# Reading a Nanobody Interface on TusB, One Substitution at a Time

The surface covered here is a mixed one: helix ends, a strand edge and the loops between them, with a greasy patch bordered by acidic side chains and an asparagine- and tryptophan-bearing stretch beside it. It belongs to TusB from Pasteurellaceae, a subunit of the complex that relays sulfur for tRNA modification. The binder is a nanobody, a single antibody domain that reaches its target mainly through three loops, CDR1, CDR2 and CDR3.

Every structure and every outcome below comes from computation, not from an experiment, so each effect on binding is a prediction.

The target sequence is: MLYTFSQAVYDKNELNRYFQYMNEDDAVVLWQDGVLLAIKETDLLAESKAPIYVLDTDVQARGLVDLINDNWLISSDDLTELTNEVTPQFAL

The starting nanobody is: QVQLQESGGGLVQAGGSLRLSCAASEHTFSLYNMGWFRQAPGKEREFVAAIIPFSGRTYYADSVKGRFTISRDNAKRTQYLQMSSLKPEDTAVYYCAAVRRNDGGRRESDFDYWGQGTQVTVSS

Co-folded model of the target and the binder:
């Protein structure tokens, strides 16, 4: 399952449950305002079983490039490929 | 489970070149962080190179920078290690490694899946 997070704020208990439910075959995308989770939820993301991806253009637009793990950054073309390979999508 | 198989090892003279390959059995190969490690006799297994998915950003141990090039071909589900300007100190068993997590670790414990290794011997 592809978990796509578009918001800067989520209910903490719900957020924790999503990450507990995930496994290594899932993936996480942070995009739009959701890129702020990479700053606000560092401990949760560090413990994630699923790989974390962050859309590079949304990071750059918010001036966050120096604050986010470079290994997580993807382009828009990469995001399209990811949505084709990891299904279904759960948009949040 | 991904299965990894190295090939291309052998004997080569110092200053020579060799290309290692690692084939993967997994449809989602394009999502894996891929790496190479090596172990010389009597030494700990050490990081050599890694390539991340999508951006294809590469990382190298200082001892191999400028001489070794890691690459991947997602259509063939294969990664490569092009080794040039080989030295006797490069003699080791070379291991292919893979992991889905993308947290940037380069230690042996950061990789979940391993090949059986291929011997590289560089004669002086």
């Amino acid at each position: 399952m592809l978990y796509t997070f578009s918001q800067a704020v989520y209910d903490k208990n719900e957020l924790n449950r999503y990450f507990q439910y995930m496994n290594e075959d899932d993936a996480v995308v942070l995009w739009q305002d959701g890129v702020l989770l990479a700053i606000k939820e560092t401990d949760l993301l560090a413990e994630s079983k699923a790989p974390i991806y962050v859309l590079d253009t949304d990071v750059q637009a918010r001036g966050l490039v120096d604050l986010i793990n470079d290994n997580w950054l993807i382009s828009s073309d990469d995001l399209t490929e990811l949505t084709n390979e990891v299904t279904p999508q759960f948009a949040l | 489970q991904v299965q990894l198989q190295e090939s291309g090892g052998g004997l080569v003279q110092a200053g020579g070149s060799l290309r290692l390959s690692c084939a993967a059995s997994e449809h989602t190969f394009s999502l894996y962080n891929m790496g190479w490690f090596r172990q010389a006799p009597g030494k700990e297994r050490e990081f050599v190179a890694a390539i991340i998915p999508f951006s294809g950003r590469t990382y190298y141990a200082d001892s191999v920078k400028g001489r070794f090039t890691i690459s991947r071909d997602n259509a063939k589900r294969t990664q490569y290690l092009q080794m040039s300007s080989l030295k006797p100190e490069d003699t080791a068993v070379y291991y292919c490694a893979a992991v889905r997590r993308n947290d940037g670790g380069r230690r042996e414990s950061d990789f979940d899946y391993w090949g059986q290794g291929t011997q590289v011997t560089v004669s002086s």

Numbers run sequentially along each chain as shown, so they don't follow antibody numbering schemes.

In the starting model, binder F54 in CDR2 rests against target Y53, I74, D78, E81 and L82. Nearby, binder R57 forms a salt bridge with target D70, and binder Y59 hydrogen-bonds to target N71. From CDR3, binder R100 and Y113 reach target E24 and its neighbor D25, while binder N102 sits among target P51, I52 and W72. Binder D112 lies close to target E24, and both are negatively charged.

Each candidate changes one or two residues of the best design so far and is compared with that design.

## 1. F54L/G104N

What happens if the CDR2 phenylalanine at 54 becomes leucine while the CDR3 glycine at 104 becomes asparagine?

The pair is predicted to be helpful, and this candidate becomes the best design so far. L54 keeps all the contacts of F54, touching target Y53, I74, D78, E81 and L82. A smaller greasy side chain probably still suits this patch. N104 gains a hydrogen bond to target N71, which G104 only grazed. Elsewhere, binder S30 now bonds to target E81, while the bonds from Y59 to N71 and from Y113 to E24 disappear. The two substitutions came together, so neither can claim the gain.

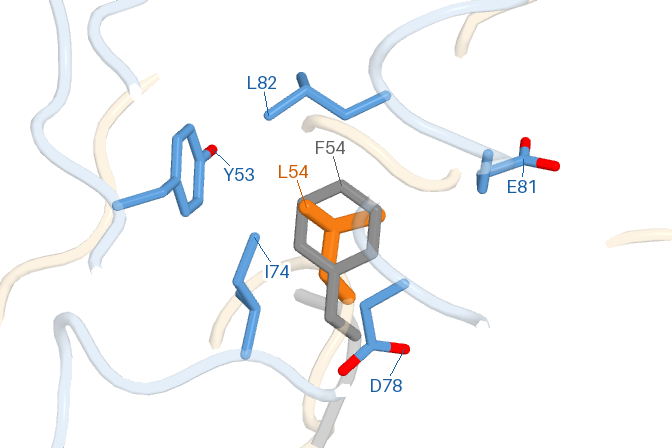
F54L, with the old side chain in gray, the new one in orange and target residues Y53, I74, D78, E81 and L82 in blue. Dashes in these pictures mark polar contacts in a single prediction; the text goes by what most predictions agree on, which may be fewer bonds.

## 2. S55N/R106E

Next to L54, what if serine 55 in CDR2 becomes asparagine, and arginine 106 in CDR3 becomes glutamate?

Together these are predicted to be helpful, and the candidate is carried forward. S55 had only light contact with target L73 and D78. N55 hydrogen-bonds through its side chain to the backbone of target D70, N71 and L73, perhaps because its longer polar group can reach them. Position 106 has no steady target contact before or after, so the contacts point toward N55, but the pair doesn't prove which substitution matters.

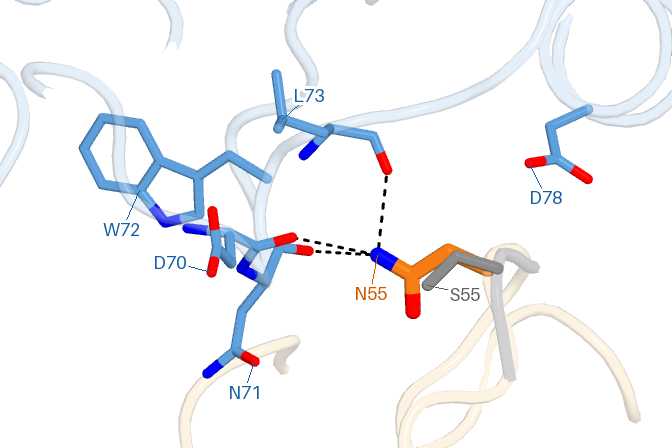
S55N, shown with target residues D70, N71, W72, L73 and D78.

## 3. G105V

Can a glycine in the middle of CDR3, with no steady contact of its own, be replaced by valine?

Yes: G105V is predicted to be helpful, and it joins the best design so far. V105 itself makes only slight contact with target N71. More changes around it: binder Y59 regains its hydrogen bond to N71, and R100 now lies against target E24 and P51. Against that, S30 loses its bond to E81, and N55 loses the one to the backbone of D70. These mixed shifts don't fully explain the gain.

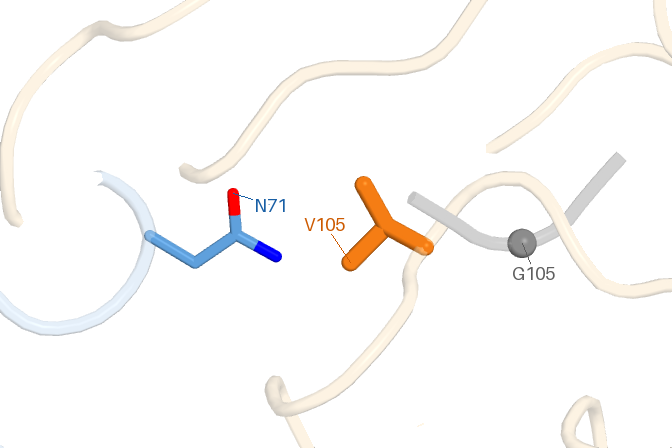
G105V, shown with target residue N71.

## 4. L54S/D112L

Suppose leucine 54 in CDR2 becomes serine, and aspartate 112 in CDR3, close to target E24, becomes leucine. Does removing the like charge make up for the lost greasy side chain?

Not in this model, where the candidate is predicted to be strongly harmful and is set aside. L54 had lain against target Y53, I74, D78, E81 and L82. S54 touches only L73 and hydrogen-bonds to the backbone of D70 and L73. L112 has no steady target contact, and the whole binder shifts on the surface. Serine is small and polar, so it likely fills the greasy patch poorly, though the paired substitution leaves the blame shared.

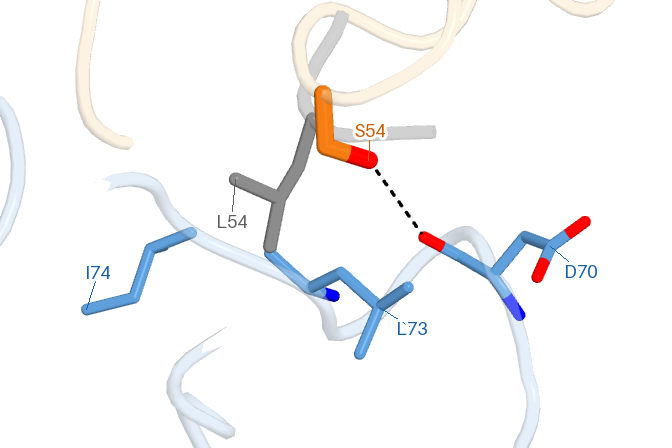
L54S, with the old binder laid onto the new pose and target residues D70, L73 and I74 shown.

## 5. R101Q

What does arginine 101 in CDR3 contribute, and can glutamine stand in for it?

The substitution is predicted to be strongly harmful, so the best design so far is unchanged. R101 hydrogen-bonds through its side chain to the backbone of target A46 and S48 and lies along K49. With Q101, the modelling doesn't settle on a reliable placement, so there are no new contacts to compare. Glutamine is shorter and uncharged, which may leave it unable to replace arginine here.

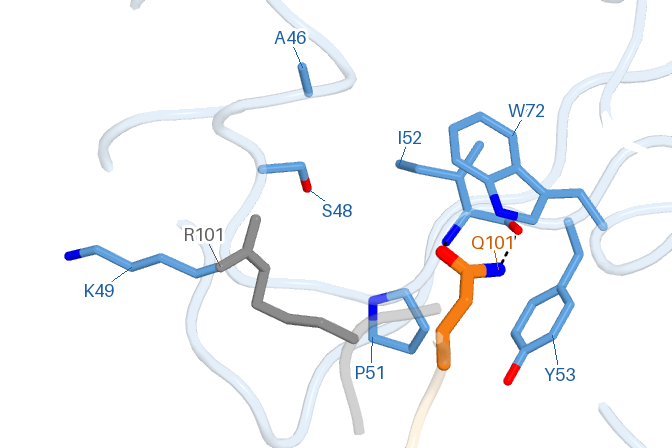
R101Q, shown with target residues A46, S48, K49, P51, I52, Y53 and W72.

## 6. R57L

Arginine 57 in CDR2 sits beside an aspartate of the target. Does it need its charge?

Apparently not much: R57L is predicted to be harmless, with no real change, and the best design so far stays in place. R57 hydrogen-bonds to the backbone of target D70 and rests against that residue. L57 gives up the bond but keeps the contact with D70. Binder R101 also loses its contact with K49. One inference is that bulk beside D70 matters more here than the positive charge.

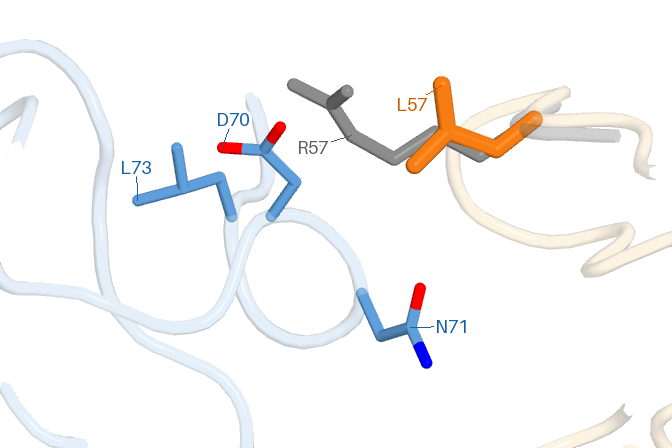
R57L, shown with target residues D70, N71 and L73.

## 7. L54E/N55R

What if two neighbors in CDR2 both take on charge, leucine 54 becoming glutamate and asparagine 55 becoming arginine?

A strongly harmful effect is predicted, and the candidate goes no further. Before, L54 covered target Y53, I74, D78, E81 and L82, while N55 held the backbone of N71 and L73. Afterward the model finds no placement it can trust, so the new contacts can't be read. Glutamate would bring a negative charge toward D78 and E81, a likely source of repulsion, but the pair doesn't separate its effect from that of R55.

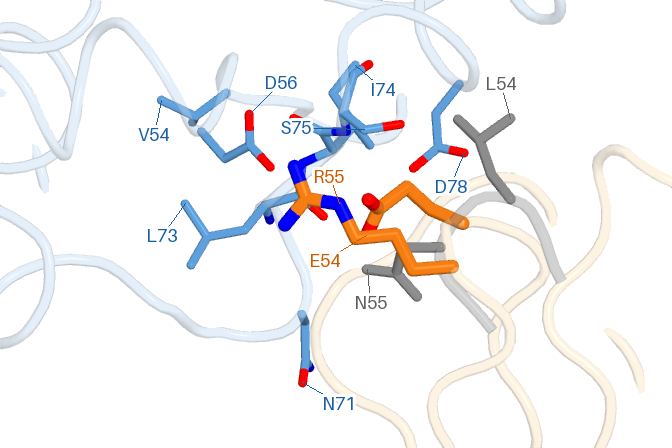
L54E/N55R, with the variant laid onto the earlier design's pose and target residues V54, D56, N71, L73, I74, S75 and D78 shown.

## 8. N102E

In CDR3, can asparagine 102 be exchanged for the longer, negatively charged glutamate?

This is predicted to be strongly harmful, and the best design so far is kept. N102 is busy: it touches target P51, its side chain hydrogen-bonds to W72 and to the backbone of I52, and its own backbone bonds to N71 and W72. No reliable placement emerges for E102. The site may be too closely fitted to accept a larger, charged side chain.

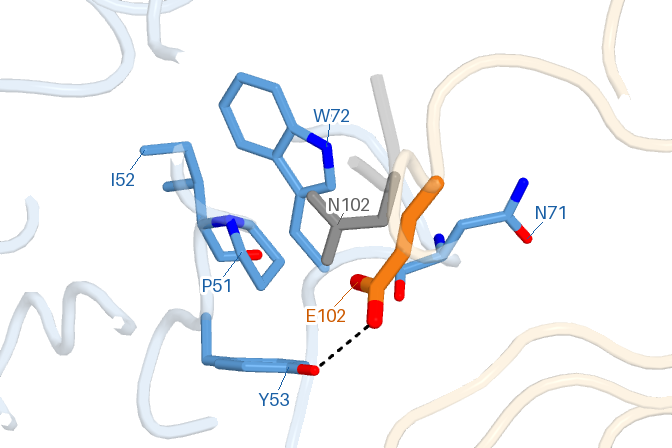
N102E, shown with target residues P51, I52, Y53, N71 and W72.

## 9. I52S/D103T

What if isoleucine 52 in CDR2 becomes serine, and aspartate 103 in CDR3 becomes threonine?

The outlook is strongly harmful by prediction, and neither substitution is kept. I52 had rested against target N71, which S52 only brushes. The backbone of D103 had hydrogen-bonded to N69 and N71, and T103 keeps only a light touch on N71. Binder N55 and R101 also lose backbone-directed bonds, while R100 gains one to D25. Serine's smaller, more polar side chain may explain part of the loss, but the two substitutions can't be told apart.

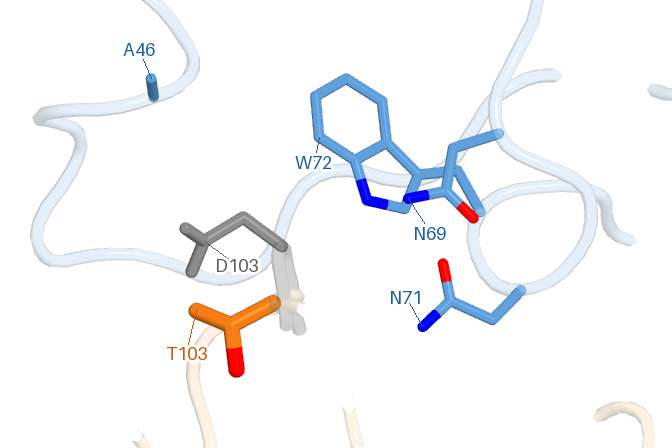
D103T, shown with target residues A46, N69, N71 and W72.

## 10. N102H

Would histidine, polar but larger and aromatic, serve better at position 102?

It is predicted to be strongly harmful too, and the best design so far remains. H102 finds contacts, touching target Y53, N71 and W72 and bonding to N71. Yet it loses the contact with P51 and the side-chain bonds to W72 and to the backbone of I52. D103 picks up W72, while N55, R57 and R101 each lose a contact. A plausible reading is that the larger ring can't take the place of compact asparagine.

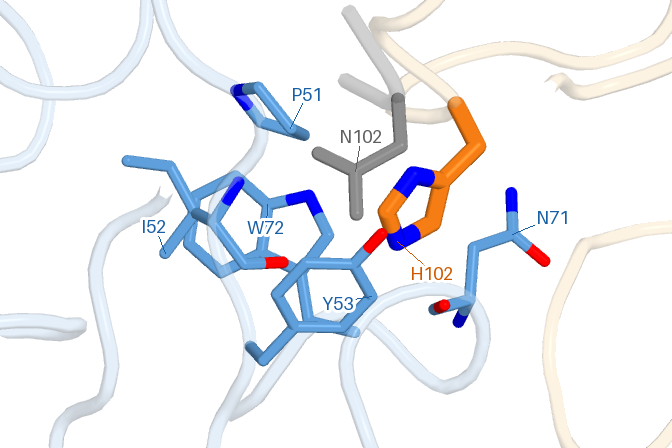
N102H, shown with target residues P51, I52, Y53, N71 and W72.

## 11. N55D

Asparagine and aspartate are nearly the same size. Does it matter which one sits at position 55 in CDR2?

A great deal, it seems, since N55D is predicted to be strongly harmful and is not carried forward. N55 hydrogen-bonds to the backbone of target N71 and L73. D55 loses both bonds and lies close to target D78, which carries the same negative charge. Repulsion is the likely reason. Neighboring contacts weaken as well, with I52 leaving N71 and L54 leaving I74 and L82.

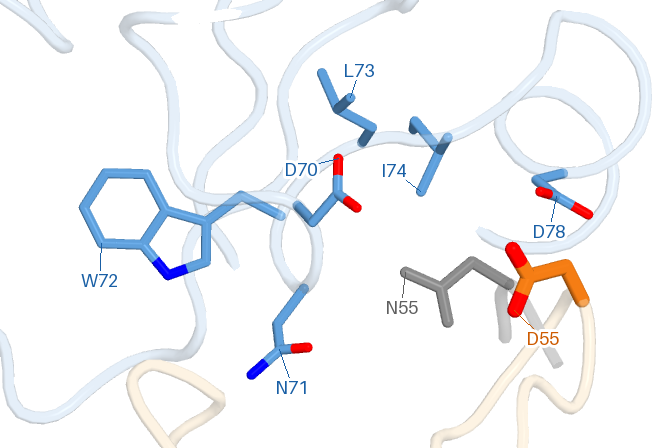
N55D, shown with target residues D70, N71, W72, L73, I74 and D78.

## 12. R100S/Y113S

How much do two large CDR3 side chains near target E24 contribute, if arginine 100 and tyrosine 113 both become serine?

Enough that the candidate is predicted to be plainly harmful, leaving the best design so far as it was. R100 had bonded to the backbone of E24 and D26 and rested against E24 and P51. S100 keeps only its contacts with E24. Y113 had bonded to E24 and lain against it, and S113 has no steady target contact. Serine is probably too small to span the same area, though the shares of the two positions stay unknown.

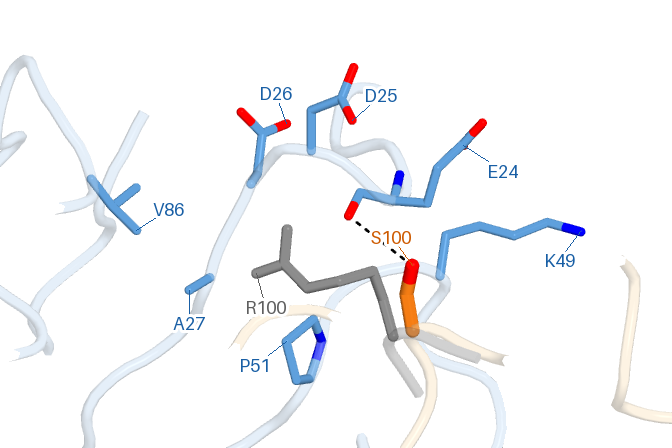
R100S, shown with target residues E24, D25, D26, A27, K49, P51 and V86.

## 13. R57H/R101P

What if both arginines change at once, R57 in CDR2 to histidine and R101 in CDR3 to proline?

The prediction is strongly harmful, and the best design so far stands. R57 had held target D70, while R101 had bonded to the backbone of A46 and S48 and lain along K49. The variant has no dependable modelled placement, so its contacts can't be compared. Proline lacks arginine's long, charged side chain, which may matter here, but the pair leaves the cause open.

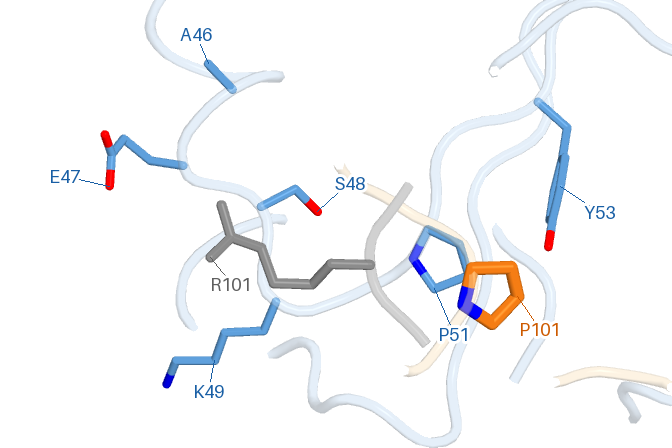
R101P, with the variant laid onto the earlier design's pose and target residues A46, E47, S48, K49, P51 and Y53 shown.

## 14. Y32I/R57Y

Can tyrosine 32 in CDR1 become isoleucine while arginine 57 in CDR2 becomes tyrosine?

This pair is predicted to be plainly harmful and is dropped. Y32 had only light contact with target E24 and D25, and I32 has no steady contact at all. Y57 still rests against D70 but loses the bond to its backbone. Binder R100 gains a salt bridge with D25, yet gives up its bonds to the backbone of E24 and D26 and its contact with P51. The contacts don't show which substitution carries the cost.

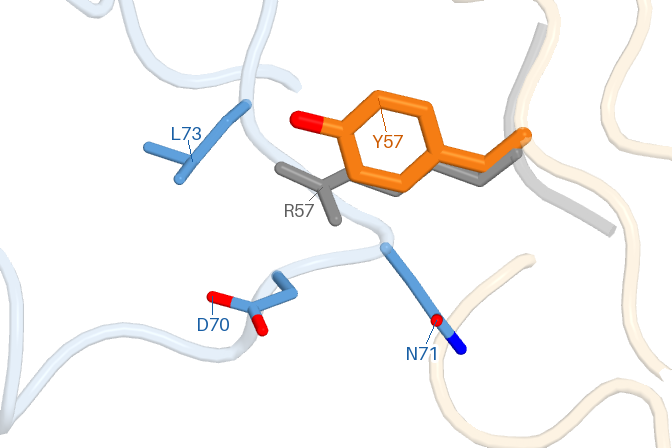
R57Y, shown with target residues D70, N71 and L73.

## 15. N104G

Does asparagine 104 in CDR3 still matter, or can it return to glycine?

Returning to glycine is predicted to be harmless, about level with the best design so far, which is retained. N104 only grazes target N71 by this stage, and G104 does the same. R101 loses its bonds to the backbone of A46 and S48, and D103 loses its backbone bond to N71, yet the prediction hardly moves. The contacts alone don't explain why those losses cost so little.

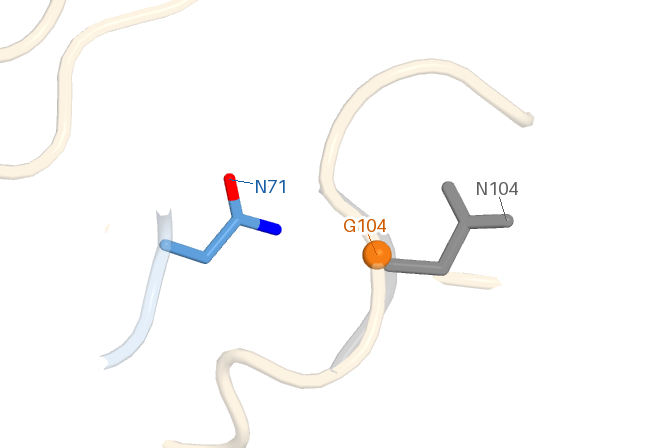
N104G, shown with target residue N71.

## 16. Y59H

At the far end of CDR2, can histidine do the work of tyrosine 59?

It can, as far as the model shows: Y59H is predicted to be harmless, and the best design so far is not replaced. Y59 hydrogen-bonds to target N71, and so does H59. Both side chains are polar and aromatic, which may be why the swap is tolerated. D103 loses its backbone bond to N71, with no clear penalty.

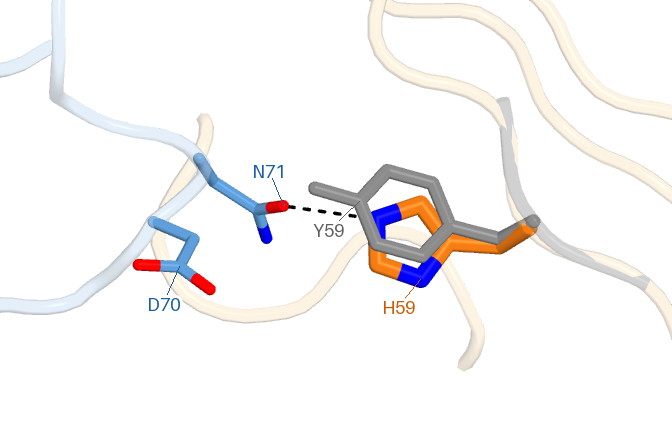
Y59H, shown with target residues D70 and N71.

## 17. P53A

Proline 53 in CDR2 has no steady contact with the target. Does changing it to alanine make any difference?

It does, because P53A is predicted to be helpful and becomes the best design so far. A53 doesn't contact the target either, so any benefit must be indirect. Around it, S30 bonds to target E81, N55 regains its bond to the backbone of D70, and Y59 lies against N71. R101 loses its bonds to the backbone of A46 and S48. The contacts don't settle why the balance is favorable.

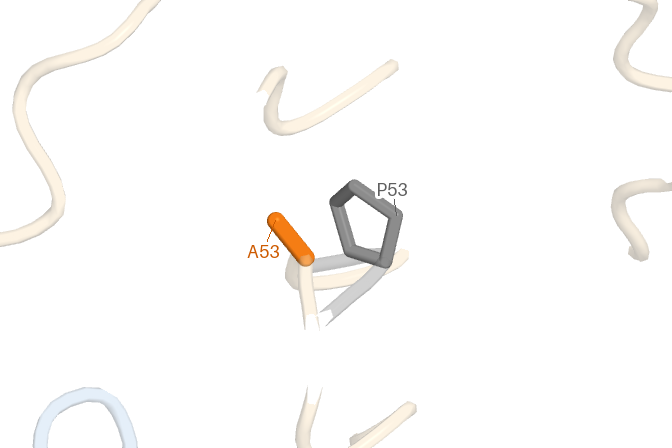
P53A, where no target residue is close enough to be drawn.

## 18. N102M

What if the side chain at position 102 is greasy and flexible, as in methionine?

N102M is predicted to be strongly harmful, and the best design so far holds. N102 had touched target P51 and W72, bonded through its side chain to W72 and the backbone of I52, and bonded through its own backbone to N71 and W72. M102 only skims N71 and W72. R101 finds new contacts around L45, A46 and S48, but they don't rescue the prediction. Methionine's side chain is nonpolar, so it likely can't replace asparagine's hydrogen bonds.

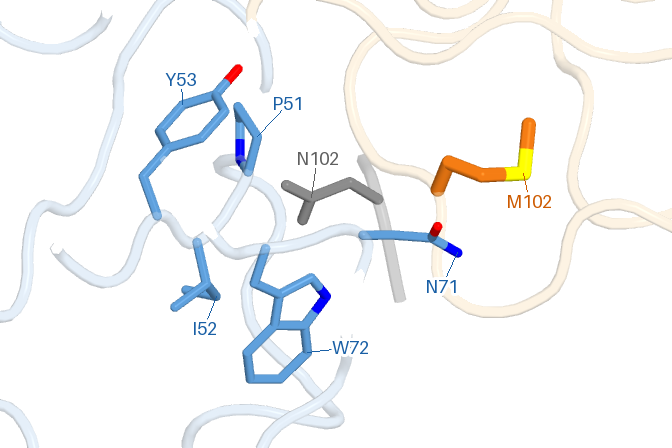
N102M, shown with target residues P51, I52, Y53, N71 and W72.

## 19. R57K/Y59F

Can two CDR2 residues change conservatively together, arginine 57 to lysine and tyrosine 59 to phenylalanine?

They can, but without gain: the pair is predicted to be harmless, and the best design so far is kept. K57 preserves the salt bridge and contact with target D70 and adds a bond to N71, though it loses the one to the backbone of D70. F59 no longer bonds to N71 and only grazes it. Lysine keeps the positive charge, which may help offset what F59 gives up.

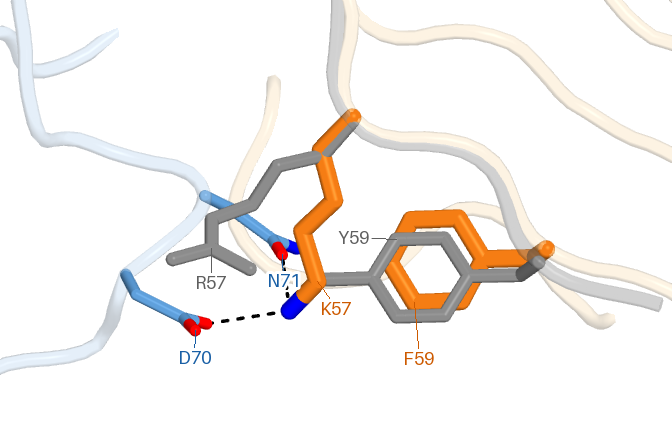
R57K/Y59F, shown with target residues D70 and N71.

## The design that comes out ahead

The overall best is the candidate from P53A. It differs from the start by F54L, S55N, P53A, G104N, G105V and R106E, and is predicted to be far better than the starting design.

Its full sequence is: QVQLQESGGGLVQAGGSLRLSCAASEHTFSLYNMGWFRQAPGKEREFVAAIIALNGRTYYADSVKGRFTISRDNAKRTQYLQMSSLKPEDTAVYYCAAVRRNDNVERESDFDYWGQGTQVTVSS

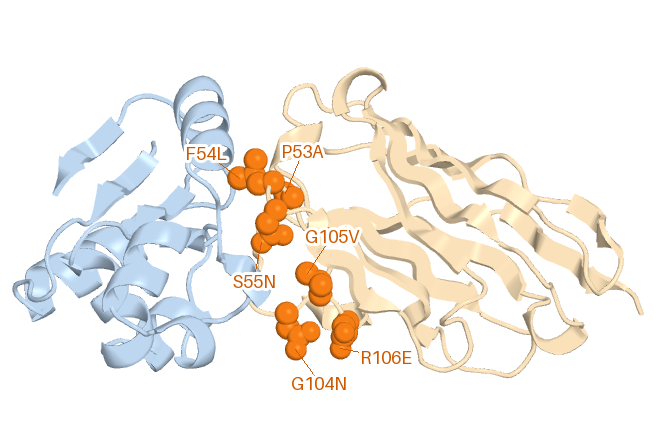
The whole final complex, with the target in pale blue, the binder in pale orange and the side chains that differ from the start as orange spheres.

## What this target wants from a binder

The predictions favor a greasy side chain at binder 54, facing target Y53, I74 and L82. Phenylalanine and leucine make the same contacts there. Serine and glutamate both came with strongly harmful outcomes, though each had a partner substitution.

At 55, they favor a neutral asparagine that can reach the backbone of target D70, N71 and L73. Aspartate fails on its own, beside D78. With so many acids around this site, added negative charge near them is best avoided.

Binder N102 is the clearest position to protect. Glutamate, histidine and methionine each fail there alone, which favors compact, polar asparagine among P51, I52 and W72. R101 also looks worth keeping, since glutamine fails alone. Its individual bonds come and go between models, however, so they are an incomplete explanation.

R100 and Y113 appear useful as large side chains around target E24, but they were only reduced together. I52 and D103 likewise changed only as a pair, so keeping both is the cautious choice.

Other positions leave more room. R57 tolerates leucine, and also lysine alongside Y59F, while histidine and tyrosine appeared only in harmful pairs. Y59 tolerates histidine, and N104 tolerates glycine. Finally, G105V and P53A are each predicted to help with little or no direct contact, a reminder that residues beside an interface deserve testing too.